The target is a DUF4926 domain-containing protein from Arthrobacter, and the sequence used here may cover just one domain of it. The site of interest is a set of β-strands with adjoining loops and short helical stretches, where aromatic side chains lie among charged ones. The binder is a nanobody (VHH).

Target sequence: MSPVTHRITVGDLVRVARPTVIEGTDYTDRRGTVMRERFDVRGFTLFVTFPEAGLASDWFHPDELER

Starting nanobody: QVQLVESGGALVQPGGSLRLSCAASGFTSSIDVTRWYRQAPGKEREWVAAIDFDIDFITYEDSVKGRFTISRDDARNTVYLQMNSLKPEDTAVYYCAALDEGALLRRLLGLPYSHWGQGTQVTVSS

Predicted starting complex, target first:
């Protein structure tokens, strides 16, 4: 079974589908666009921008996101 | 030793301008994103602006769009926040914060996600 995380890629519109607060910014339920992807020792991660919501861009794990 | 130092905060009149600086030193890996935050007395800290170094992607909080401009000087390892048309509502301590390659691992381990400066005071008053 392919991991769902490998199906989210640059250009995808995503929603932050888990309660997610990073350094005082509440991203919960906000929608954004995936701009970058990075694979590191902890797995696959996605850089998301939030131009409509006016929130700082940040890195998310795929399990925090929903297409 | 990783360090961010903000400077440029001052007392200014409404409609005035300031340029804040965020000087970085001691980083062993490249910085992915630099962000500006501000915290007014009695309020929670809020995000203001961000710059993504790989693609020069810049975002602003809605209330500062058109008035504030973030930029960088790679030779000085410094990010700037040019603040124009300042309002009393912009009064706050301004902080810069940097995400480097270690940020995601630190978050998973319960350690500080970003590296933070100590802040610089901006006061806009008539």
């Amino acid at each position: 079974m392919s991991p769902v995380t490998h199906r989210i890629t640059v250009g995808d519109l995503v929603r932050v589908a888990r309660p997610t607060v990073i350094e005082g910014t509440d991203y919960t339920d906000r929608r954004g666009t995936v701009m970058r992807e990075r694979f590191d020792v902890r797995g696959f991660t996605l850089f998301v921008t939030f131009p409509e919501a006016g929130l700082a861009s940040d890195w998310f794990h795929p399990d925090e996101l929903e297409r | 030793q990783v360090q961010l130092v903000e400077s440029g905060g001052a007392l200014v009149q409404p409609g005035g301008s300031l340029r804040l600086s965020c000087a970085a030193s001691g980083f062993t890996s490249s910085i992915d994103v630099t962000r500006w935050y501000r915290q007014a007395p009695g309020k929670e800290r809020e995000w203001v602006a961000a710059i993504d170094f790989d693609i020069d992607f810049i975002t602003y909080e809605d209330s500062v769009k058109g008035r504030f401009t973030i930029s960088r000087d790679d030779a000085r390892n410094t990010v700037y926040l040019q603040m124009n048309s300042l309002k009393p509502e912009d009064t706050a301590v301004y902080y810069c914060a940097a995400l480097d390659e270690g940020a995601l691992l630190r978050r998973l381990l319960g350690l500080p996600y970003s590296h933070w400066g100590q802040g610089t005071q901006v006061t806009v008053s008539s």

Residues are numbered sequentially along each chain, without an antibody scheme. All structures and outcomes below are computational predictions, and none has been tested experimentally. The starting nanobody cannot be placed reliably on the target. Each mutant is made from the best design so far and compared with it, and substitutions are carried forward only when the modelled interface improves.

L104A and Y113P alter the binder's CDR3 together, and the modelled interface deteriorates. The pair trades large side chains for a small alanine and a rigid proline. Neither the start nor the mutant has a dependable binding position, so contacts cannot explain the decline.

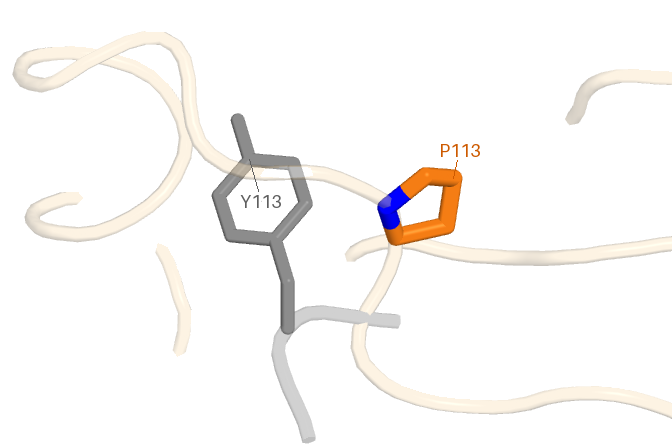
Y113P is shown with the old binder overlaid on the new pose, the old side chain in gray and the new in orange; target residues, blue in the close-ups, are too distant to appear here. Here and below, any dashes link polar atoms that lie close in one sampled model; some don't hold up in repeat predictions, and the text doesn't count them.

With L105E and R107Q, also in CDR3, the modelled interface again deteriorates. The loop becomes more negative, gaining an acid in place of a leucine and losing a basic group, but its placement remains uncertain and no particular interaction can be blamed.

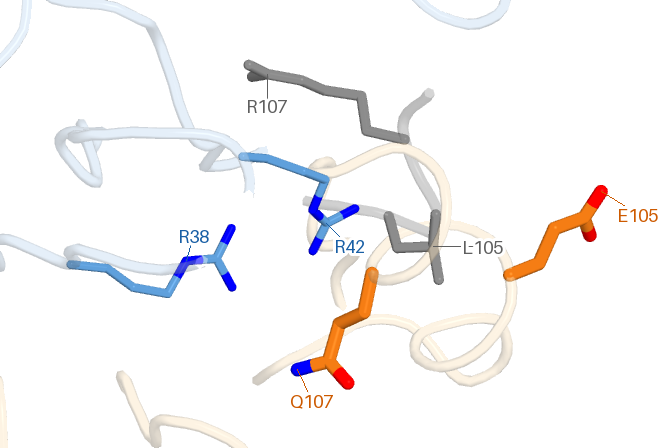
L105E and R107Q are shown with target Arg38 and Arg42, the old binder overlaid on the new pose.

L104S leaves the modelled interface about as good as before. Binder Ser104 does take up a definable position, against target Arg38 and Trp59, but placing this small polar side chain there brings no overall gain, and the leucine stays.

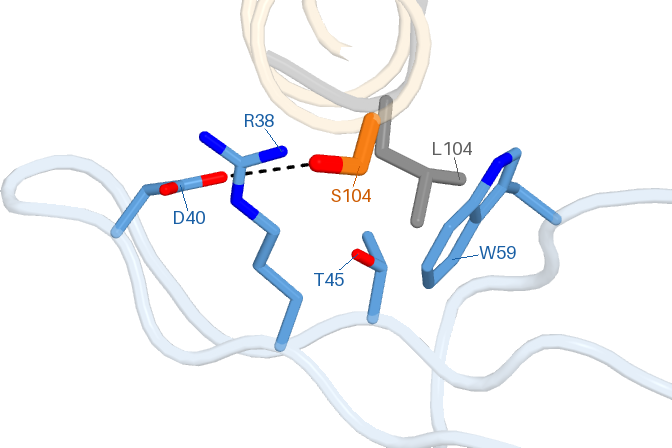
L104S is shown with target Arg38, Asp40, Thr45 and Trp59, the old binder overlaid on the new pose.

Combining L105V with S114Y makes the modelled interface deteriorate. One CDR3 side chain becomes shorter and β-branched, and the other becomes a bulky aromatic. The mutant docks no more convincingly than the start, which leaves the cause open.

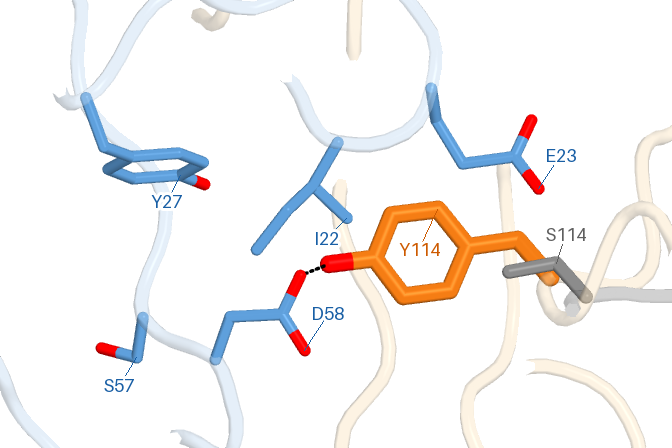
S114Y is shown with target Ile22, Glu23, Tyr27, Ser57 and Asp58.

E101R and G102Y change neighbouring CDR3 positions, and the modelled interface improves, making this mutant the best design so far. The binder now has a defined position, yet neither Arg101 nor Tyr102 touches the target consistently. Reversing a charge and replacing a flexible glycine may help indirectly, through electrostatics or loop shape, but their contributions cannot be separated.

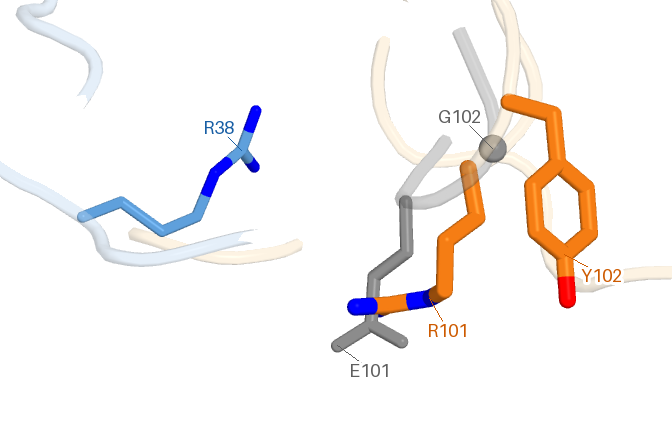
E101R and G102Y are shown with target Arg38.

When L108R and Y113P are added to that CDR3, the modelled interface deteriorates sharply. Beforehand, binder Leu108 rests on target His61, while binder Tyr113 lies against target Ile22, Glu23 and Asp58 and hydrogen-bonds to Asp58. Afterwards the binder has no reliable position. Proline removes the ring, the hydroxyl and the backbone NH and restricts the loop, making it a plausible cause, although this pair does not isolate it.

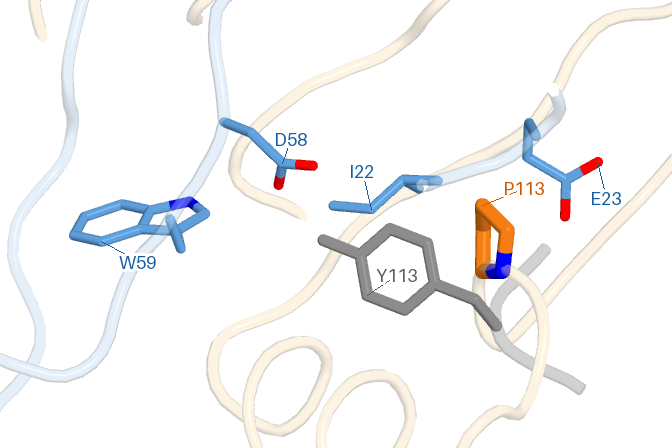
Y113P is shown with target Ile22, Glu23, Asp58 and Trp59.

I55V shortens a CDR2 side chain by a single carbon, and the modelled interface deteriorates. Binder Ile55 reaches target Arg36, Phe47 and Trp59, whereas valine keeps only Arg36; binder Leu108 also loses target His61. The isoleucine's extra length appears necessary to cover the aromatic patch, so even a conservative exchange has a cost.

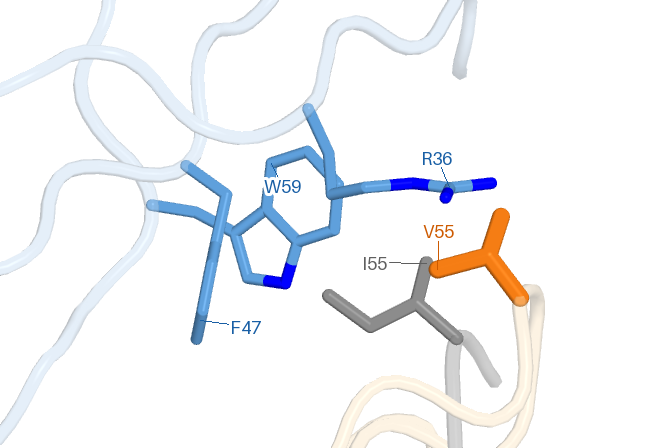
I55V is shown with target Arg36, Phe47 and Trp59.

With L99F and S114A, at opposite ends of CDR3, the modelled interface improves, and both are kept. Binder Leu99 only grazes target Glu23 and Asp58, but the broader Phe99 sits against Glu23. Binder Ala114 stays in contact with Glu23 while giving up the serine's hydrogen bond to it. Elsewhere, the binder's framework Arg45 gains a salt bridge to Glu23, its Arg101 and Tyr102 settle against target Arg42, and its Tyr113 releases target Ile22 and Asp58. The pair seems to reseat the loop toward Glu23 and Arg42.

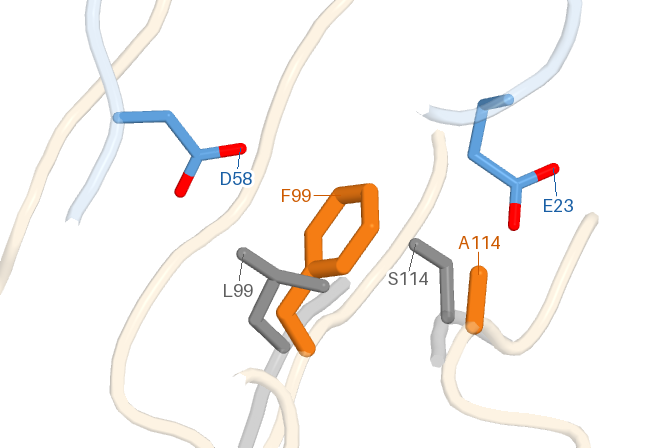
L99F and S114A are shown with target Glu23 and Asp58.

R101Q and L108E together cause the modelled interface to deteriorate severely. Binder Arg101 lies against target Arg42, whereas glutamine merely brushes Val41 and Arg42. Binder Leu108 contacts target His61 and Glu64, whereas glutamate retains only His61, possibly because Glu64 repels it. The damage also spreads: binder Asp54 loses its salt bridge to Arg42, binder Tyr102 leaves the same arginine, and binder Leu104 leaves target Trp59. Either substitution could contribute to this loosening.

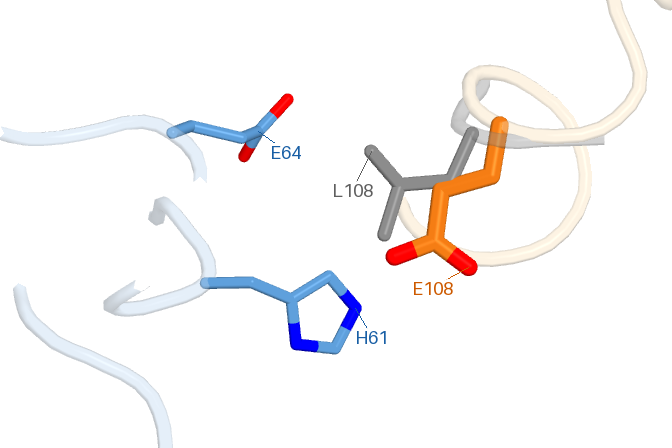
L108E is shown with target His61 and Glu64.

Y113S on its own makes no appreciable difference to the quality of the modelled interface and is not adopted. Binder Tyr113 leans on target Glu23 and hydrogen-bonds to its backbone and side chain. Serine loses the packing but bonds to Glu23 through its own backbone and hydroxyl, and binder Ala114 adds a backbone hydrogen bond. Against this, binder Arg45 loses its salt bridge, and the charge of binder Arg101 approaches that of target Arg42. The gains and losses apparently cancel.

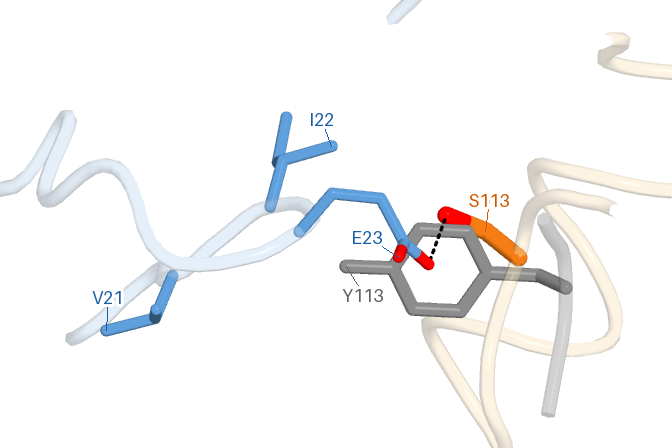
Y113S is shown with target Val21, Ile22 and Glu23.

When Y113S comes with T28V and V33A in CDR1, the modelled interface improves, and all three are carried forward. Neither CDR1 position holds a persistent target contact, before or after. Binder Ser113 and Ala114 again hydrogen-bond to target Glu23 as the Arg45 salt bridge disappears; binder Asp52 now meets target Phe47, and binder Leu108 leaves target His61. Since Y113S alone is neutral, the gain probably depends on one or both CDR1 substitutions, perhaps through the seating of adjacent loops.

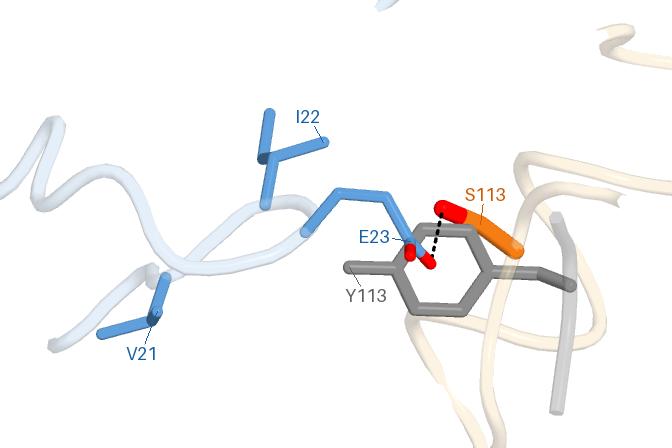
Y113S in the triple mutant is shown with target Val21, Ile22 and Glu23.

D52F and F57D exchange an acid and an aromatic within CDR2, and the modelled interface deteriorates. Binder Phe52 touches target Phe47, Ser57, Asp58 and Trp59 but cannot make the aspartate's hydrogen bond to Trp59. Binder Phe57 spans target Met35, Arg36, Phe47 and Thr49, of which aspartate keeps only Phe47. CDR3 gains some packing, but binder Asp32 loses its salt bridge to target Arg42, and binder Arg35 and Arg45 lose contacts with target Ala56 and Glu23, respectively. The new ring seemingly cannot repay these losses.

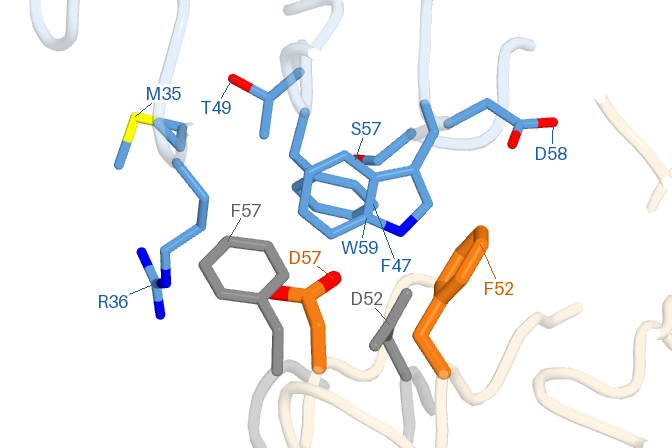
D52F and F57D are shown with target Met35, Arg36, Phe47, Thr49, Ser57, Asp58 and Trp59.

After R106L in CDR3, the modelled interface improves, and the leucine joins the best design so far. Neither side chain engages the target steadily, and the only contact change is that binder Leu108 stops resting on target Glu64. The contacts do not explain this gain; an effect on the loop's own conformation or charge is conceivable.

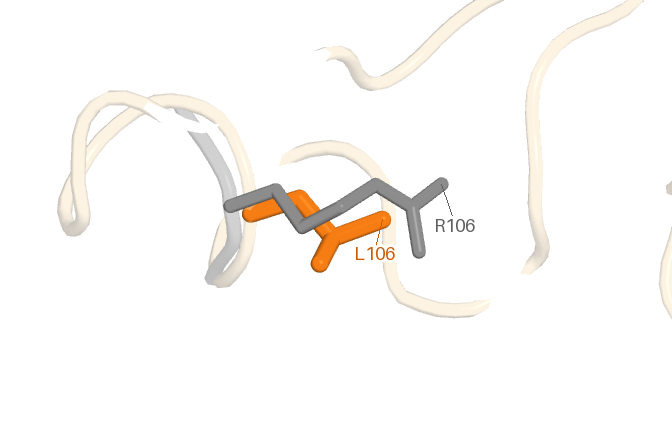
R106L is shown with no target residue near enough to be drawn.

L108R, now made alone, leaves the modelled interface neither better nor worse, so the leucine remains. Binder Leu108 only skims target His61 and Glu64, whereas arginine lies against both and forms salt bridges with target Asp63 and Glu64. The cost of desolvating and ordering these charged groups may offset their attraction. The result also points toward proline as the cause of the earlier decline with L108R and Y113P, though the background differs.

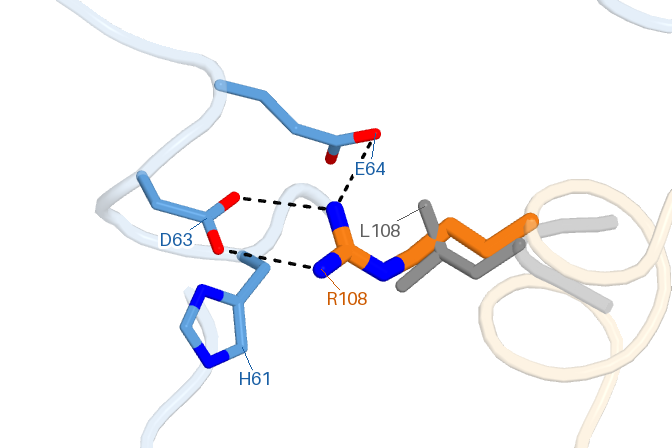
L108R is shown with target His61, Asp63 and Glu64.

With R107L, one position away, the modelled interface deteriorates drastically. Binder Arg107 lies along target Ile22, hydrogen-bonds to the backbone of target Trp59 and forms a salt bridge with target Glu64. Leucine can supply neither polar interaction, and the mutant no longer docks reliably. The arginine thus appears to anchor CDR3 by tying separate parts of the site together.

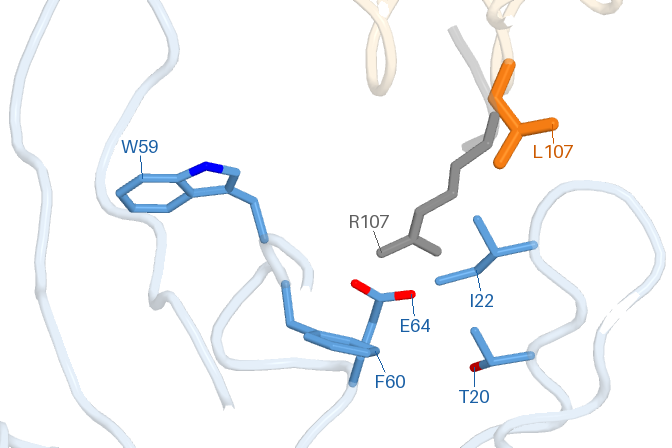
R107L is shown with target Thr20, Ile22, Trp59, Phe60 and Glu64, the mutant overlaid on the earlier design's pose.

Pairing T59L in CDR2 with R107Y likewise makes the modelled interface deteriorate sharply, and the binder's position becomes uncertain. Binder Thr59 has only glancing contact with target Thr49 and Ser57, so the loss of binder Arg107 is the likelier cause, although T59L is not tested separately. Tyrosine offers bulk and a hydrogen-bonding group but no positive charge for target Glu64.

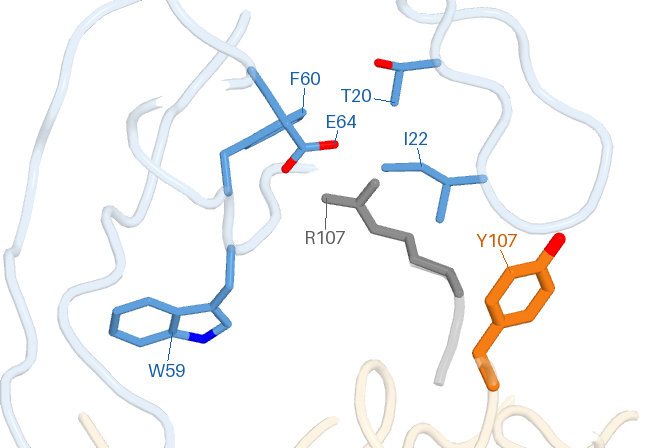
R107Y is shown with target Thr20, Ile22, Trp59, Phe60 and Glu64, the mutant overlaid on the earlier design's pose.

R35Y and R101G replace arginines in CDR1 and CDR3, and the modelled interface deteriorates severely, leaving no dependable binding position. Binder Arg35 had rested on target Ala56, hydrogen-bonded to the Ser57 backbone and paired with Asp58, a salt bridge that tyrosine cannot form. Binder Arg101 had bonded to target Arg42 through its backbone, which glycine retains but makes more flexible. Lost charge pairing, a looser loop or both could be responsible.

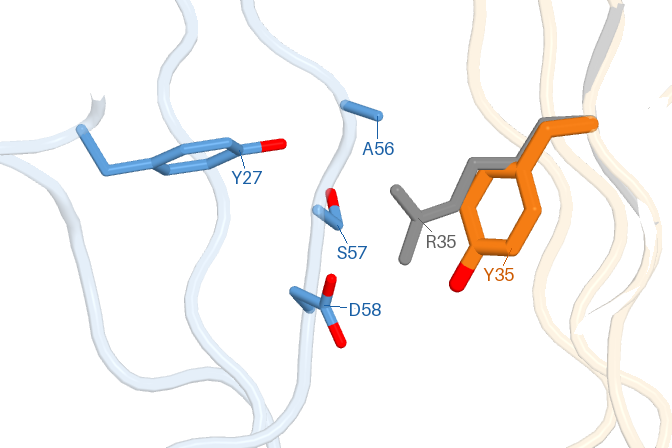
R35Y is shown with target Tyr27, Ala56, Ser57 and Asp58, the mutant overlaid on the earlier design's pose.

With D52F alone, the modelled interface deteriorates. Binder Asp52 touches target Phe47 and hydrogen-bonds to target Trp59; phenylalanine contacts both rings but forfeits the bond. Binder Arg35, Trp47 and Phe57 also lose their packing with target Ala56, Gly54 and Met35, respectively. Both mutants carrying Phe52 decline, which suggests that its bulk disturbs the surrounding fit where a small hydrogen-bond acceptor sits comfortably.

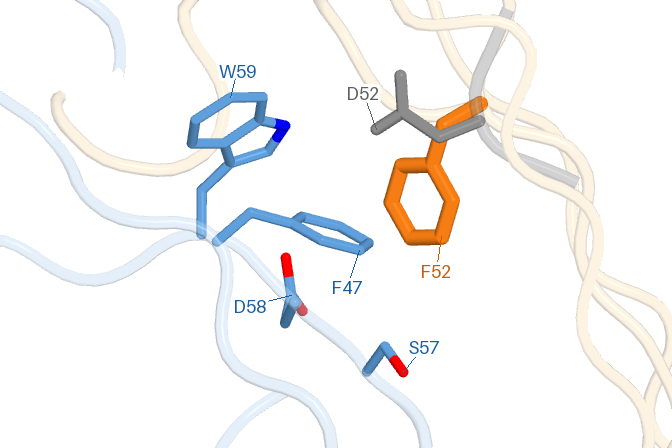
D52F is shown with target Phe47, Ser57, Asp58 and Trp59.

The best design overall carries T28V, V33A, L99F, E101R, G102Y, R106L, Y113S and S114A. Its modelled interface is greatly improved over the start and is predicted with confidence.

Final nanobody: QVQLVESGGALVQPGGSLRLSCAASGFVSSIDATRWYRQAPGKEREWVAAIDFDIDFITYEDSVKGRFTISRDDARNTVYLQMNSLKPEDTAVYYCAAFDRYALLLRLLGLPSAHWGQGTQVTVSS

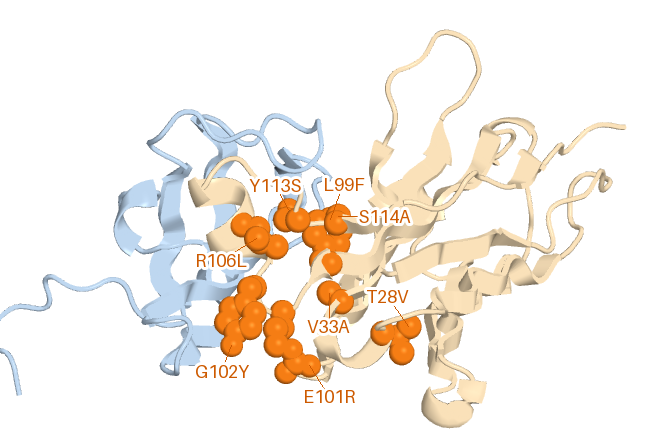
The whole final complex is shown with the target in pale blue, the binder in pale orange and the side chains that differ from the start as orange spheres.

The predictions favor a binder that covers the target's aromatic patch around Phe47 and Trp59 with hydrophobic side chains of sufficient reach. Binder Ile55, Phe57 and Leu104 do this, with the most direct evidence for Ile55, while the small Asp52 supplies a hydrogen bond to Trp59. The binder's framework Trp47 extends the cover over target Gly54, Leu55 and Ala56.

Around that patch, the predictions favor complementary charges: binder Arg107 for target Glu64, binder Arg35 for target Asp58, binder Asp54 for target Arg38 and Arg42, and binder Asp32 for Arg42, which binder Arg101 and Tyr102 also meet. Target Glu23 is enclosed by binder Phe99, Ser113, Ala114, Trp116 and Arg45 through packing and hydrogen bonds, many involving backbone atoms. Binder position 113 accepts tyrosine or serine, position 108 accepts leucine or arginine, and position 106 does better with leucine than arginine despite lacking a steady contact.

The changes to avoid in the binder, according to these models, are removing Arg107, shortening Ile55 and putting a bulky ring at position 52. Proline at 113, glutamate at 108, aspartate at 57, tyrosine at 35 and replacement of Arg101 are also suspect, though each is seen only alongside another substitution.